The target is an acyl-CoA-binding (ACB) domain-containing protein from the leotiomyceta, a group of fungi. Its site spans several helices and neighbouring loops, mixing hydrophobic side chains with charged ones, many of them lysines.

Target sequence: MPVPKTPEFEAAVVASRKLVSKPSDDELLEMYALFKQGTQDPPFEEAPKPGTFDFKGKYKHSSWKKLVDEGLSPEDAQIKYVELIEKLKEKYGYDEGKEPEQVGGK

The starting binder was a nanobody: DVQLQASGGGSVQAGGSLRLSCVASQNIDDFIMMGWYRQVPGSQRERVALIIDDWAYYAGSVEGRFTISRDNAKNSIYLQMNNLKPEDSAVYYCRALDSTEYWGQGTQVTVSS

Predicted complex (target, then binder):
Amino acid sequence: MPVPKTPEFEAAVVASRKLVSKPSDDELLEMYALFKQGTQDPPFEEAPKPGTFDFKGKYKHSSWKKLVDEGLSPEDAQIKYVELIEKLKEKYGYDEGKEPEQVGGK
Amino acid sequence: DVQLQASGGGSVQAGGSLRLSCVASQNIDDFIMMGWYRQVPGSQRERVALIIDDWAYYAGSVEGRFTISRDNAKNSIYLQMNNLKPEDSAVYYCRALDSTEYWGQGTQVTVSS
């Protein structure tokens, strides 16, 4: 059953797209793992698995499985996702953008 | 060895759309991630979009205009590019990552004002 997203988590997802520089492959895998664990859509046990735990499945499957094995709750995964995005904003810079507000133009 | 064949580039007017395709020589479920990058002469390649399973990530400059997708049965990923702007003009490259990274040849996208 999917886990509801907190307002803070939803804001962090939006913010992740406004970083000035681009996250590394490893940081993207961490974002992926926390997002999947935090939303449970699907839960890890119901997700498609790589054929075997071989080298090719190592990074993405292992990143998420590590959180599962550590017992990280979906709620805590959402908190950690927010924390990760805050660290990435500091590391890479963040484009606040202008506050648009317009509906249907100007 | 892994082969990536990118296609779908072309010339369009601003506001137009294009769909890029990248066909892999192996099952794309075997990759950690796949994505699209672009490069203009004199600049480094920049990430445009990537996909890990069903999770996608986009550069802010293309958010809301571009959509990455995958079709496992065709060993392909796609980039649907809508509302194209002249600054989207570049050579677009497909990338796949497992223990090493693989790049396709580029496909040129040209958007005229």

Residues are numbered sequentially along each chain, without antibody-specific numbering. Every structure and binding outcome here was predicted by computer, and none was measured.

The first candidate carried Ile52Trp in CDR2, where the isoleucine packed against target Tyr32 and Lys60. Predicted affinity was far lower than that of the starting design, and no reliable pose emerged. The bulky indole probably did not fit a space suited to a smaller side chain.

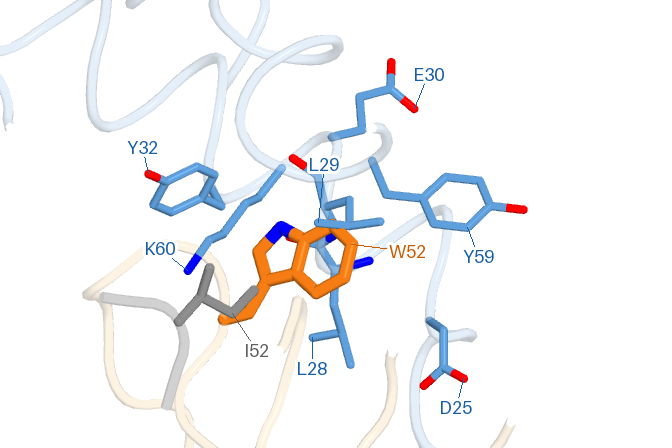
Ile52Trp laid onto the earlier pose near target Leu29, Tyr32 and Lys60, with the old side chain gray, the new one orange and target residues blue. Throughout, dashed lines are the polar contacts of just the one model drawn; a bond that most other predictions lack is treated as absent in the text.

Asp54Thr replaced a CDR2 aspartate that formed a salt bridge with target Lys36. Predicted affinity was essentially unchanged, and the starting design remained the running best. Threonine only grazed target Lys36 and Gly105, suggesting that the bridge contributed little.

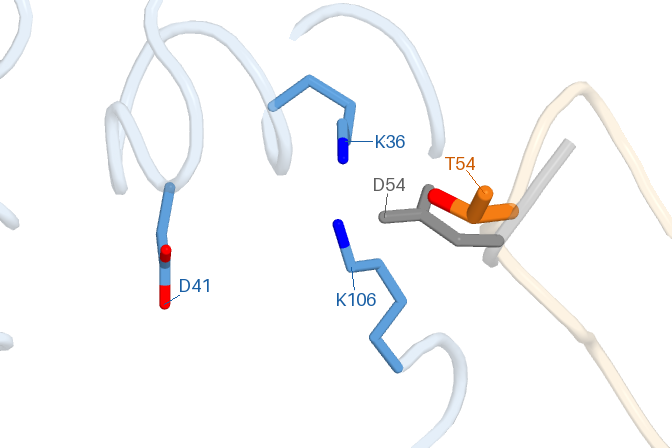
Asp54Thr with target Lys36, Asp41 and Lys106.

Next came Tyr57Ser/Ala59Gly/Arg95Lys/Asp98Leu. Binder Tyr57 hydrogen-bonded to the backbone of target Ser16 and packed against that residue, Leu28 and Met31. Binder Arg95 paired with target Asp25, while binder Ala59 and Asp98 brushed target Lys22 and Lys56, respectively. The candidate underperformed in silico and had no dependable pose. Losing the tyrosine ring was a plausible cause, though no replacement was isolated.

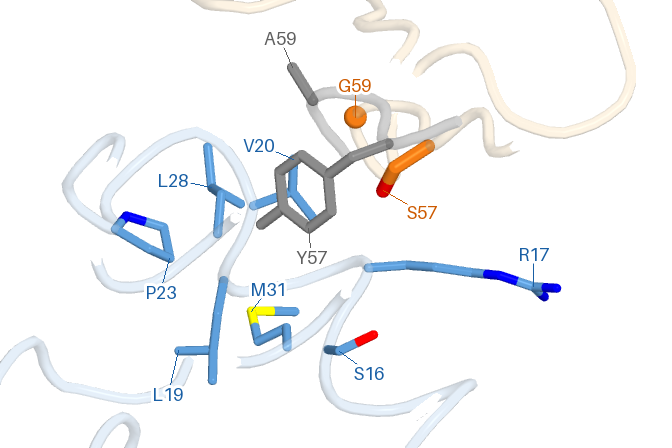
Tyr57Ser and Ala59Gly with target Ser16, Leu28 and Met31.

In Asp30Tyr/Asp53Glu/Leu97Asp/Ser99Gly, the best-connected original residue was binder Asp53, which lay against target Tyr32 and Lys60, hydrogen-bonding to the first and forming a salt bridge with the second. Binder Leu97 touched target Asp25, binder Asp30 skimmed target Lys56, and binder Ser99 had no consistent partner. The set was predicted to diminish binding sharply, leaving the pose uncertain. A new carboxylate beside target Asp25 may have been repelled, or glutamate may have overshot the partners of binder Asp53.

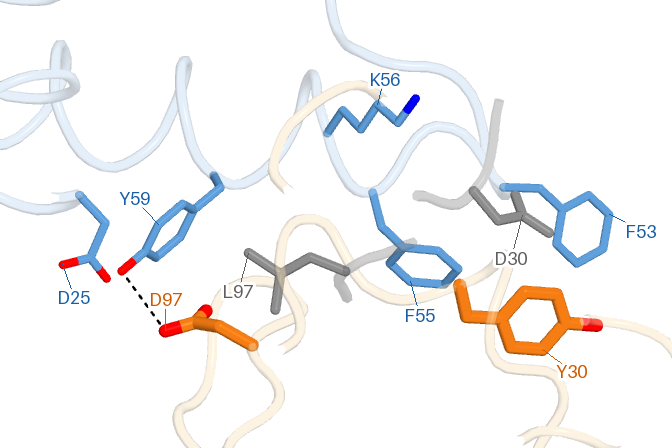
Asp30Tyr and Leu97Asp with target Asp25, Lys56 and Tyr59.

Trp55Leu altered the CDR2 residue resting on target Met31, Tyr32 and Phe35. It was predicted to destabilize the complex severely, and no trustworthy pose was found. Leucine is hydrophobic too, but probably could not cover this patch as a broad, flat indole did.

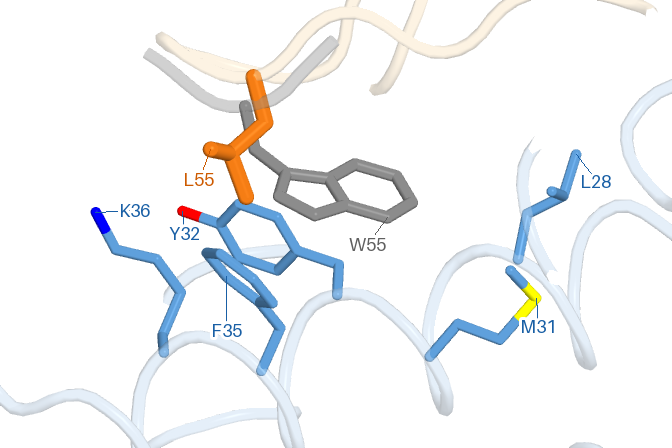
Trp55Leu with target Met31, Tyr32 and Phe35.

Asp54Gln returned to the binder residue paired with target Lys36. Predicted affinity was much lower, with no settled pose. Because neutral threonine had been tolerated, lost charge alone was an unlikely explanation. Glutamine's extra length may have suited the loop poorly.

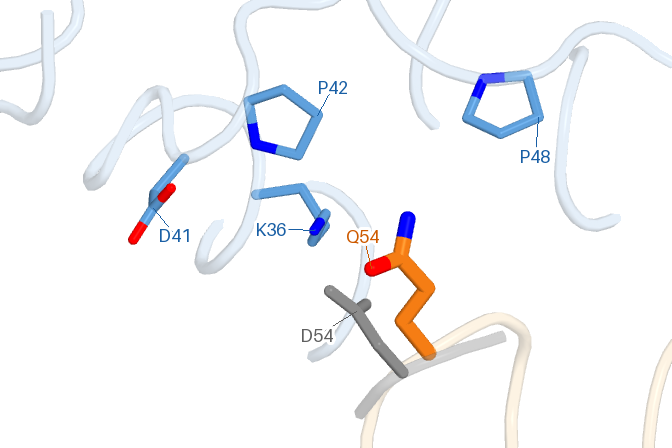
Asp54Gln laid onto the earlier pose near target Lys36 and Asp41.

The following candidate was Ile32Asp/Leu50Met/Tyr58Lys/Asp98Tyr. Binder Ile32 packed against target Leu29 and Tyr59, and binder Leu50 against target Leu28. Binder Tyr58 and Asp98 only grazed target Arg17 and Lys56, respectively. It underperformed badly in silico and could not be placed reliably. Putting a charge against hydrophobic side chains was one possible cause among the four changes.

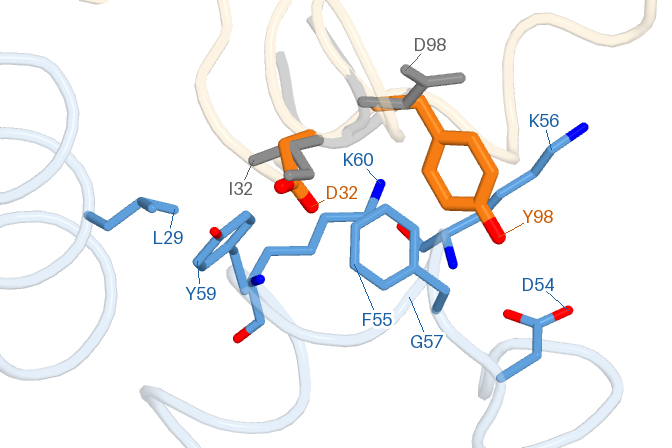
Ile32Asp and Asp98Tyr laid onto the earlier pose near target Leu29, Lys56 and Tyr59.

Asp53Asn/Asp54Glu changed the adjacent aspartates that bridged to target Lys60 and Lys36. The pair was predicted to diminish binding greatly, and the pose was unresolved. Asparagine lacks the charge for a salt bridge, while glutamate is long like glutamine, so either could have been responsible.

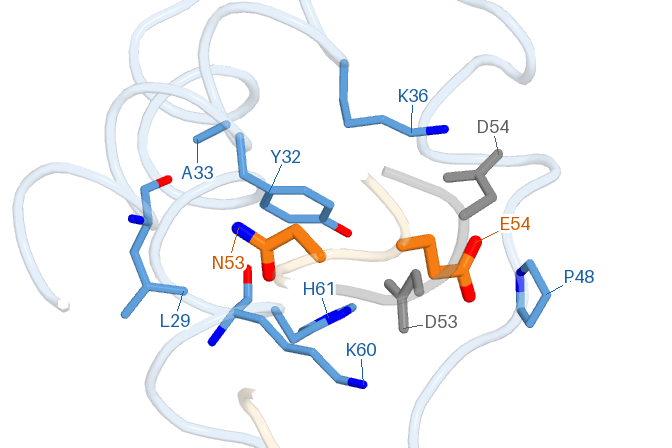
Asp53Asn and Asp54Glu laid onto the earlier pose near target Tyr32, Lys36 and Lys60.

Phe31Tyr/Ile52Tyr/Asp53Leu/Asp54Ser involved binder Phe31, whose backbone hydrogen-bonded to target Lys60, and three CDR2 residues that together engaged target Tyr32, Lys60 and Lys36. Predicted affinity was far lower, without a credible pose. Crowding at binder position 52 and the loss of both acids were reasonable suspects.

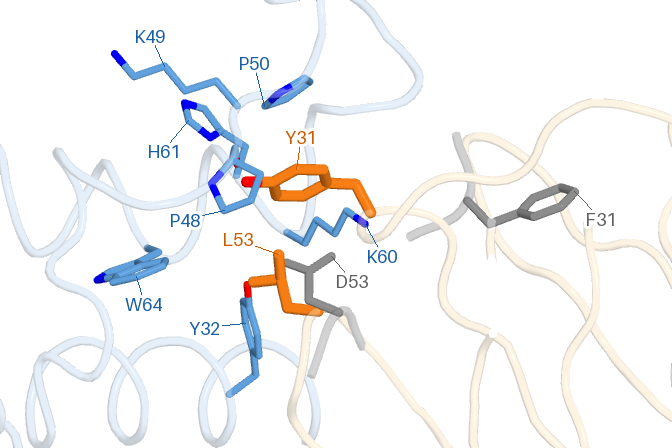
Phe31Tyr and Asp53Leu laid onto the earlier pose near target Tyr32, Pro50 and Lys60.

Phe31Ile/Asp53Asn/Asp54Asn/Tyr57Gly replaced that same phenylalanine, both lysine-binding aspartates and the tyrosine lying on target Ser16, Leu28 and Met31. The combination was predicted to destabilize the complex heavily and gave no clear pose. Removing two charges and a ring together probably cost too much contact.

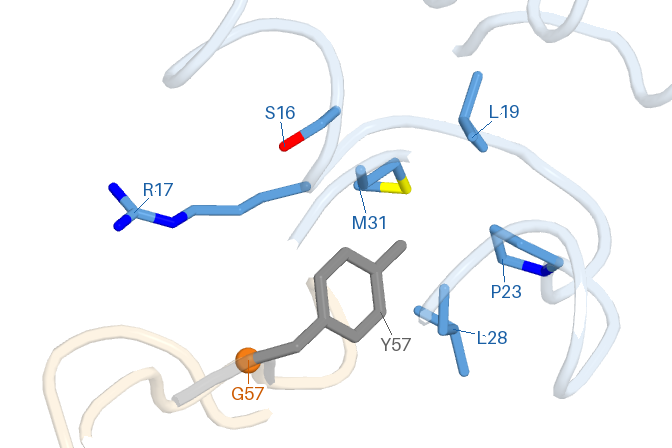
Tyr57Gly laid onto the earlier pose near target Ser16, Leu28 and Met31.

Phe31Tyr/Ile52Val/Asp54Gly/Arg95Phe changed the binder's contacts with target Lys60 and Tyr32, along with its bridges to target Lys36 and Asp25. In silico it underperformed by a wide margin, with no reliable placement. Phenylalanine cannot pair with an acid as arginine does, and glycine may have loosened CDR2, but these effects could not be separated.

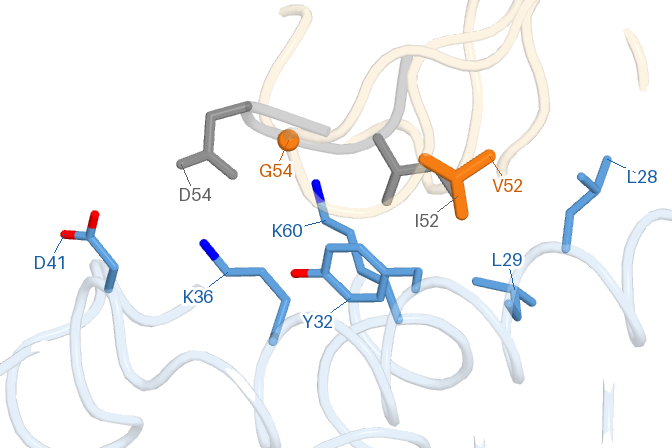
Ile52Val and Asp54Gly laid onto the earlier pose near target Tyr32, Lys36 and Lys60.

Ala59Glu replaced a CDR2 alanine that scarcely reached target Lys22. It was predicted to boost binding and became the running best. Glutamate packed against the lysine, although binder Arg47 lost its salt bridge to target Asp25. Longer reach and complementary charge probably helped, even though no new salt bridge appeared.

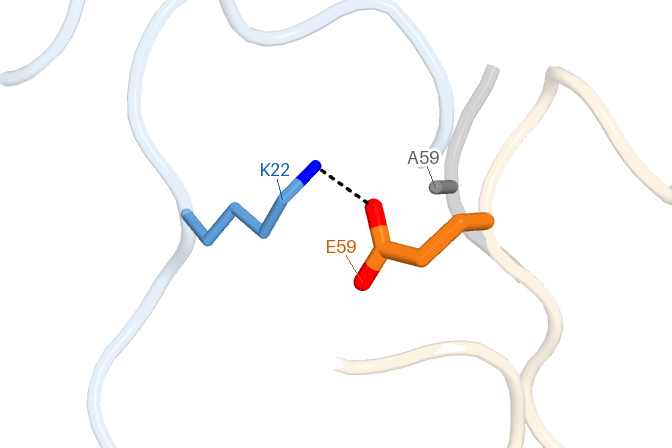
Ala59Glu with target Lys22.

On that background, Trp55Ile again replaced the ring covering target Met31, Tyr32 and Phe35. Predicted affinity was much lower, and the pose became uncertain. Two aliphatic replacements had now fared alike, suggesting that this patch needed a large aromatic surface.

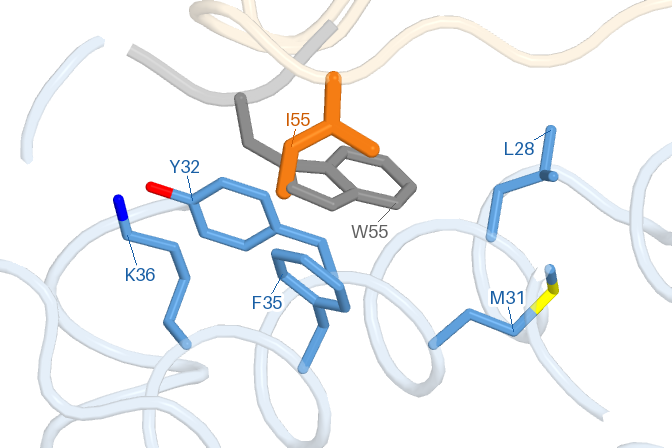
Trp55Ile with target Met31, Tyr32 and Phe35.

Asp29Leu/Asp30Leu/Met33Leu/Leu97Lys was also built on the Ala59Glu design. There, binder Asp29 touched target Pro50, and binder Asp30 brushed target Gly51 and Thr52. Binder Met33 lay on target Asp25 and Leu29, and binder Leu97 on target Asp25. The candidate outperformed the running best in silico and took its place.

In a shifted pose, binder Leu29 packed against target Pro48, Lys49 and Pro50, and binder Leu30 against target Pro50, Asp54 and Lys58. Binder Leu33 kept methionine's partners, and binder Lys97 formed a salt bridge with target Asp25. Binder Trp55 gained target Leu28, while binder Arg47, Tyr57 and Glu63 each lost a packing contact. Leucines plausibly suited the nonpolar proline rings better than aspartates did, though the gain belonged to the whole set.

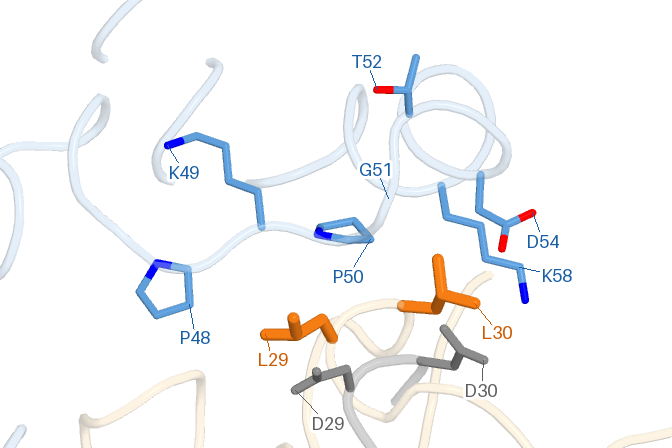
Asp29Leu and Asp30Leu with target Pro48, Lys49, Pro50, Asp54 and Lys58.

Tyr57His/Tyr58Leu followed. Binder Tyr57 still hydrogen-bonded to the backbone of target Ser16 and now packed against target Pro23, Leu28 and Met31, whereas binder Tyr58 had no lasting contact. The pair was predicted to stabilize the complex and was carried forward.

Histidine touched only target Leu28, and the new leucine found no steady partner, so local contacts did not explain the gain. The pose moved again, however. Binder Arg47 regained target Asp25 and Leu28, and binder Asp53 bridged to target Lys58, while binder Lys97 lost its bridge. The smaller ring may have allowed a better overall fit.

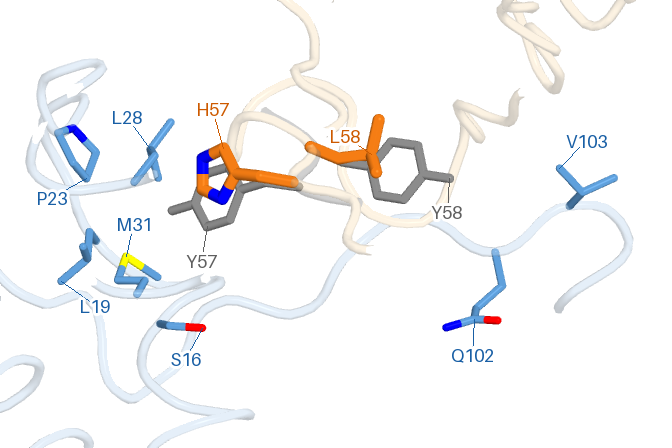
Tyr57His and Tyr58Leu with target Ser16, Pro23, Leu28 and Met31.

Leu50Phe/Glu59Ile replaced binder residues resting on target Leu28 and Lys22, respectively. It was predicted to diminish binding greatly relative to the running best. Both new side chains reached target Val20, and phenylalanine retained target Leu28, but the pose shifted and the CDR1 leucines lost contacts with the target's Pro48–Pro50 loop. Extra bulk may have tilted the binder, and giving up the glutamate may have added to the cost.

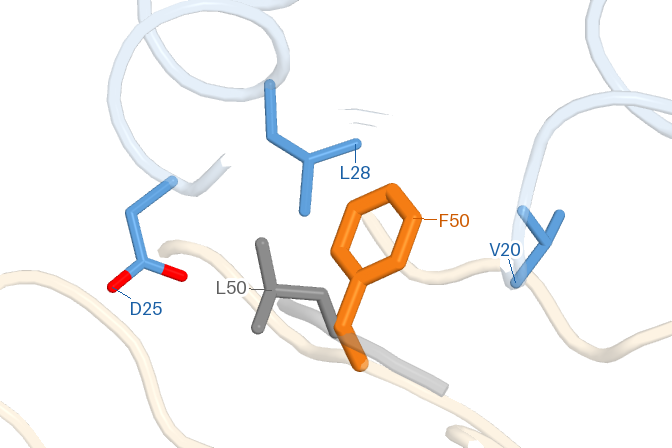
Leu50Phe with target Val20, Asp25 and Leu28.

The best design overall therefore carried Asp29Leu/Asp30Leu/Met33Leu/Tyr57His/Tyr58Leu/Ala59Glu/Leu97Lys. Its predicted affinity was far higher than the starting design's, and its interface was modelled with confidence.

Final sequence: DVQLQASGGGSVQAGGSLRLSCVASQNILLFILMGWYRQVPGSQRERVALIIDDWAHLEGSVEGRFTISRDNAKNSIYLQMNNLKPEDSAVYYCRAKDSTEYWGQGTQVTVSS

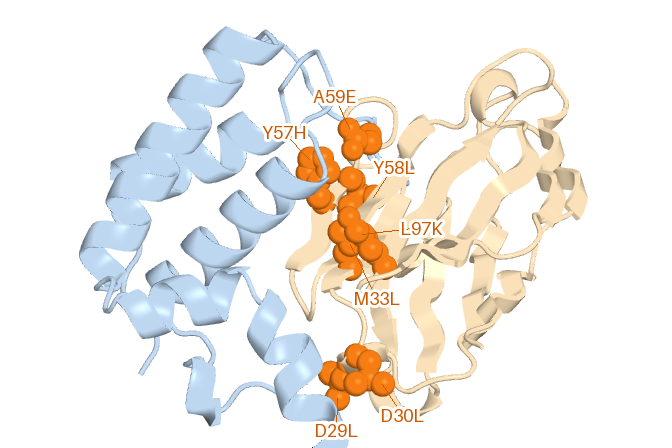
The final complex, with the target pale blue, the binder pale orange and side chains that differ from the start shown as orange spheres.

For this target, the predictions favored a hydrophobic centre ringed by complementary charges. The clearest preferences were binder Trp55 over target Leu28, Met31, Tyr32 and Phe35, a compact binder Ile52 beside target Tyr32, and binder Glu59 near target Lys22. With less direct evidence, they favored leucines at binder positions 29 and 30 against the proline-containing loop, Leu50 and His57 of the binder against target Leu28, and binder Asp53 between target Tyr32 and a lysine. Binder Arg47 and Arg95 supplied positive charge for target Asp25, and binder position 54 accepted aspartate or threonine.

The predictions argued against aliphatic replacements for binder Trp55, tryptophan at position 52 and glutamine at position 54. More tentatively, they disfavored acids facing target Asp25 or Leu29, and added packing that came at the expense of CDR1's contact with the loop.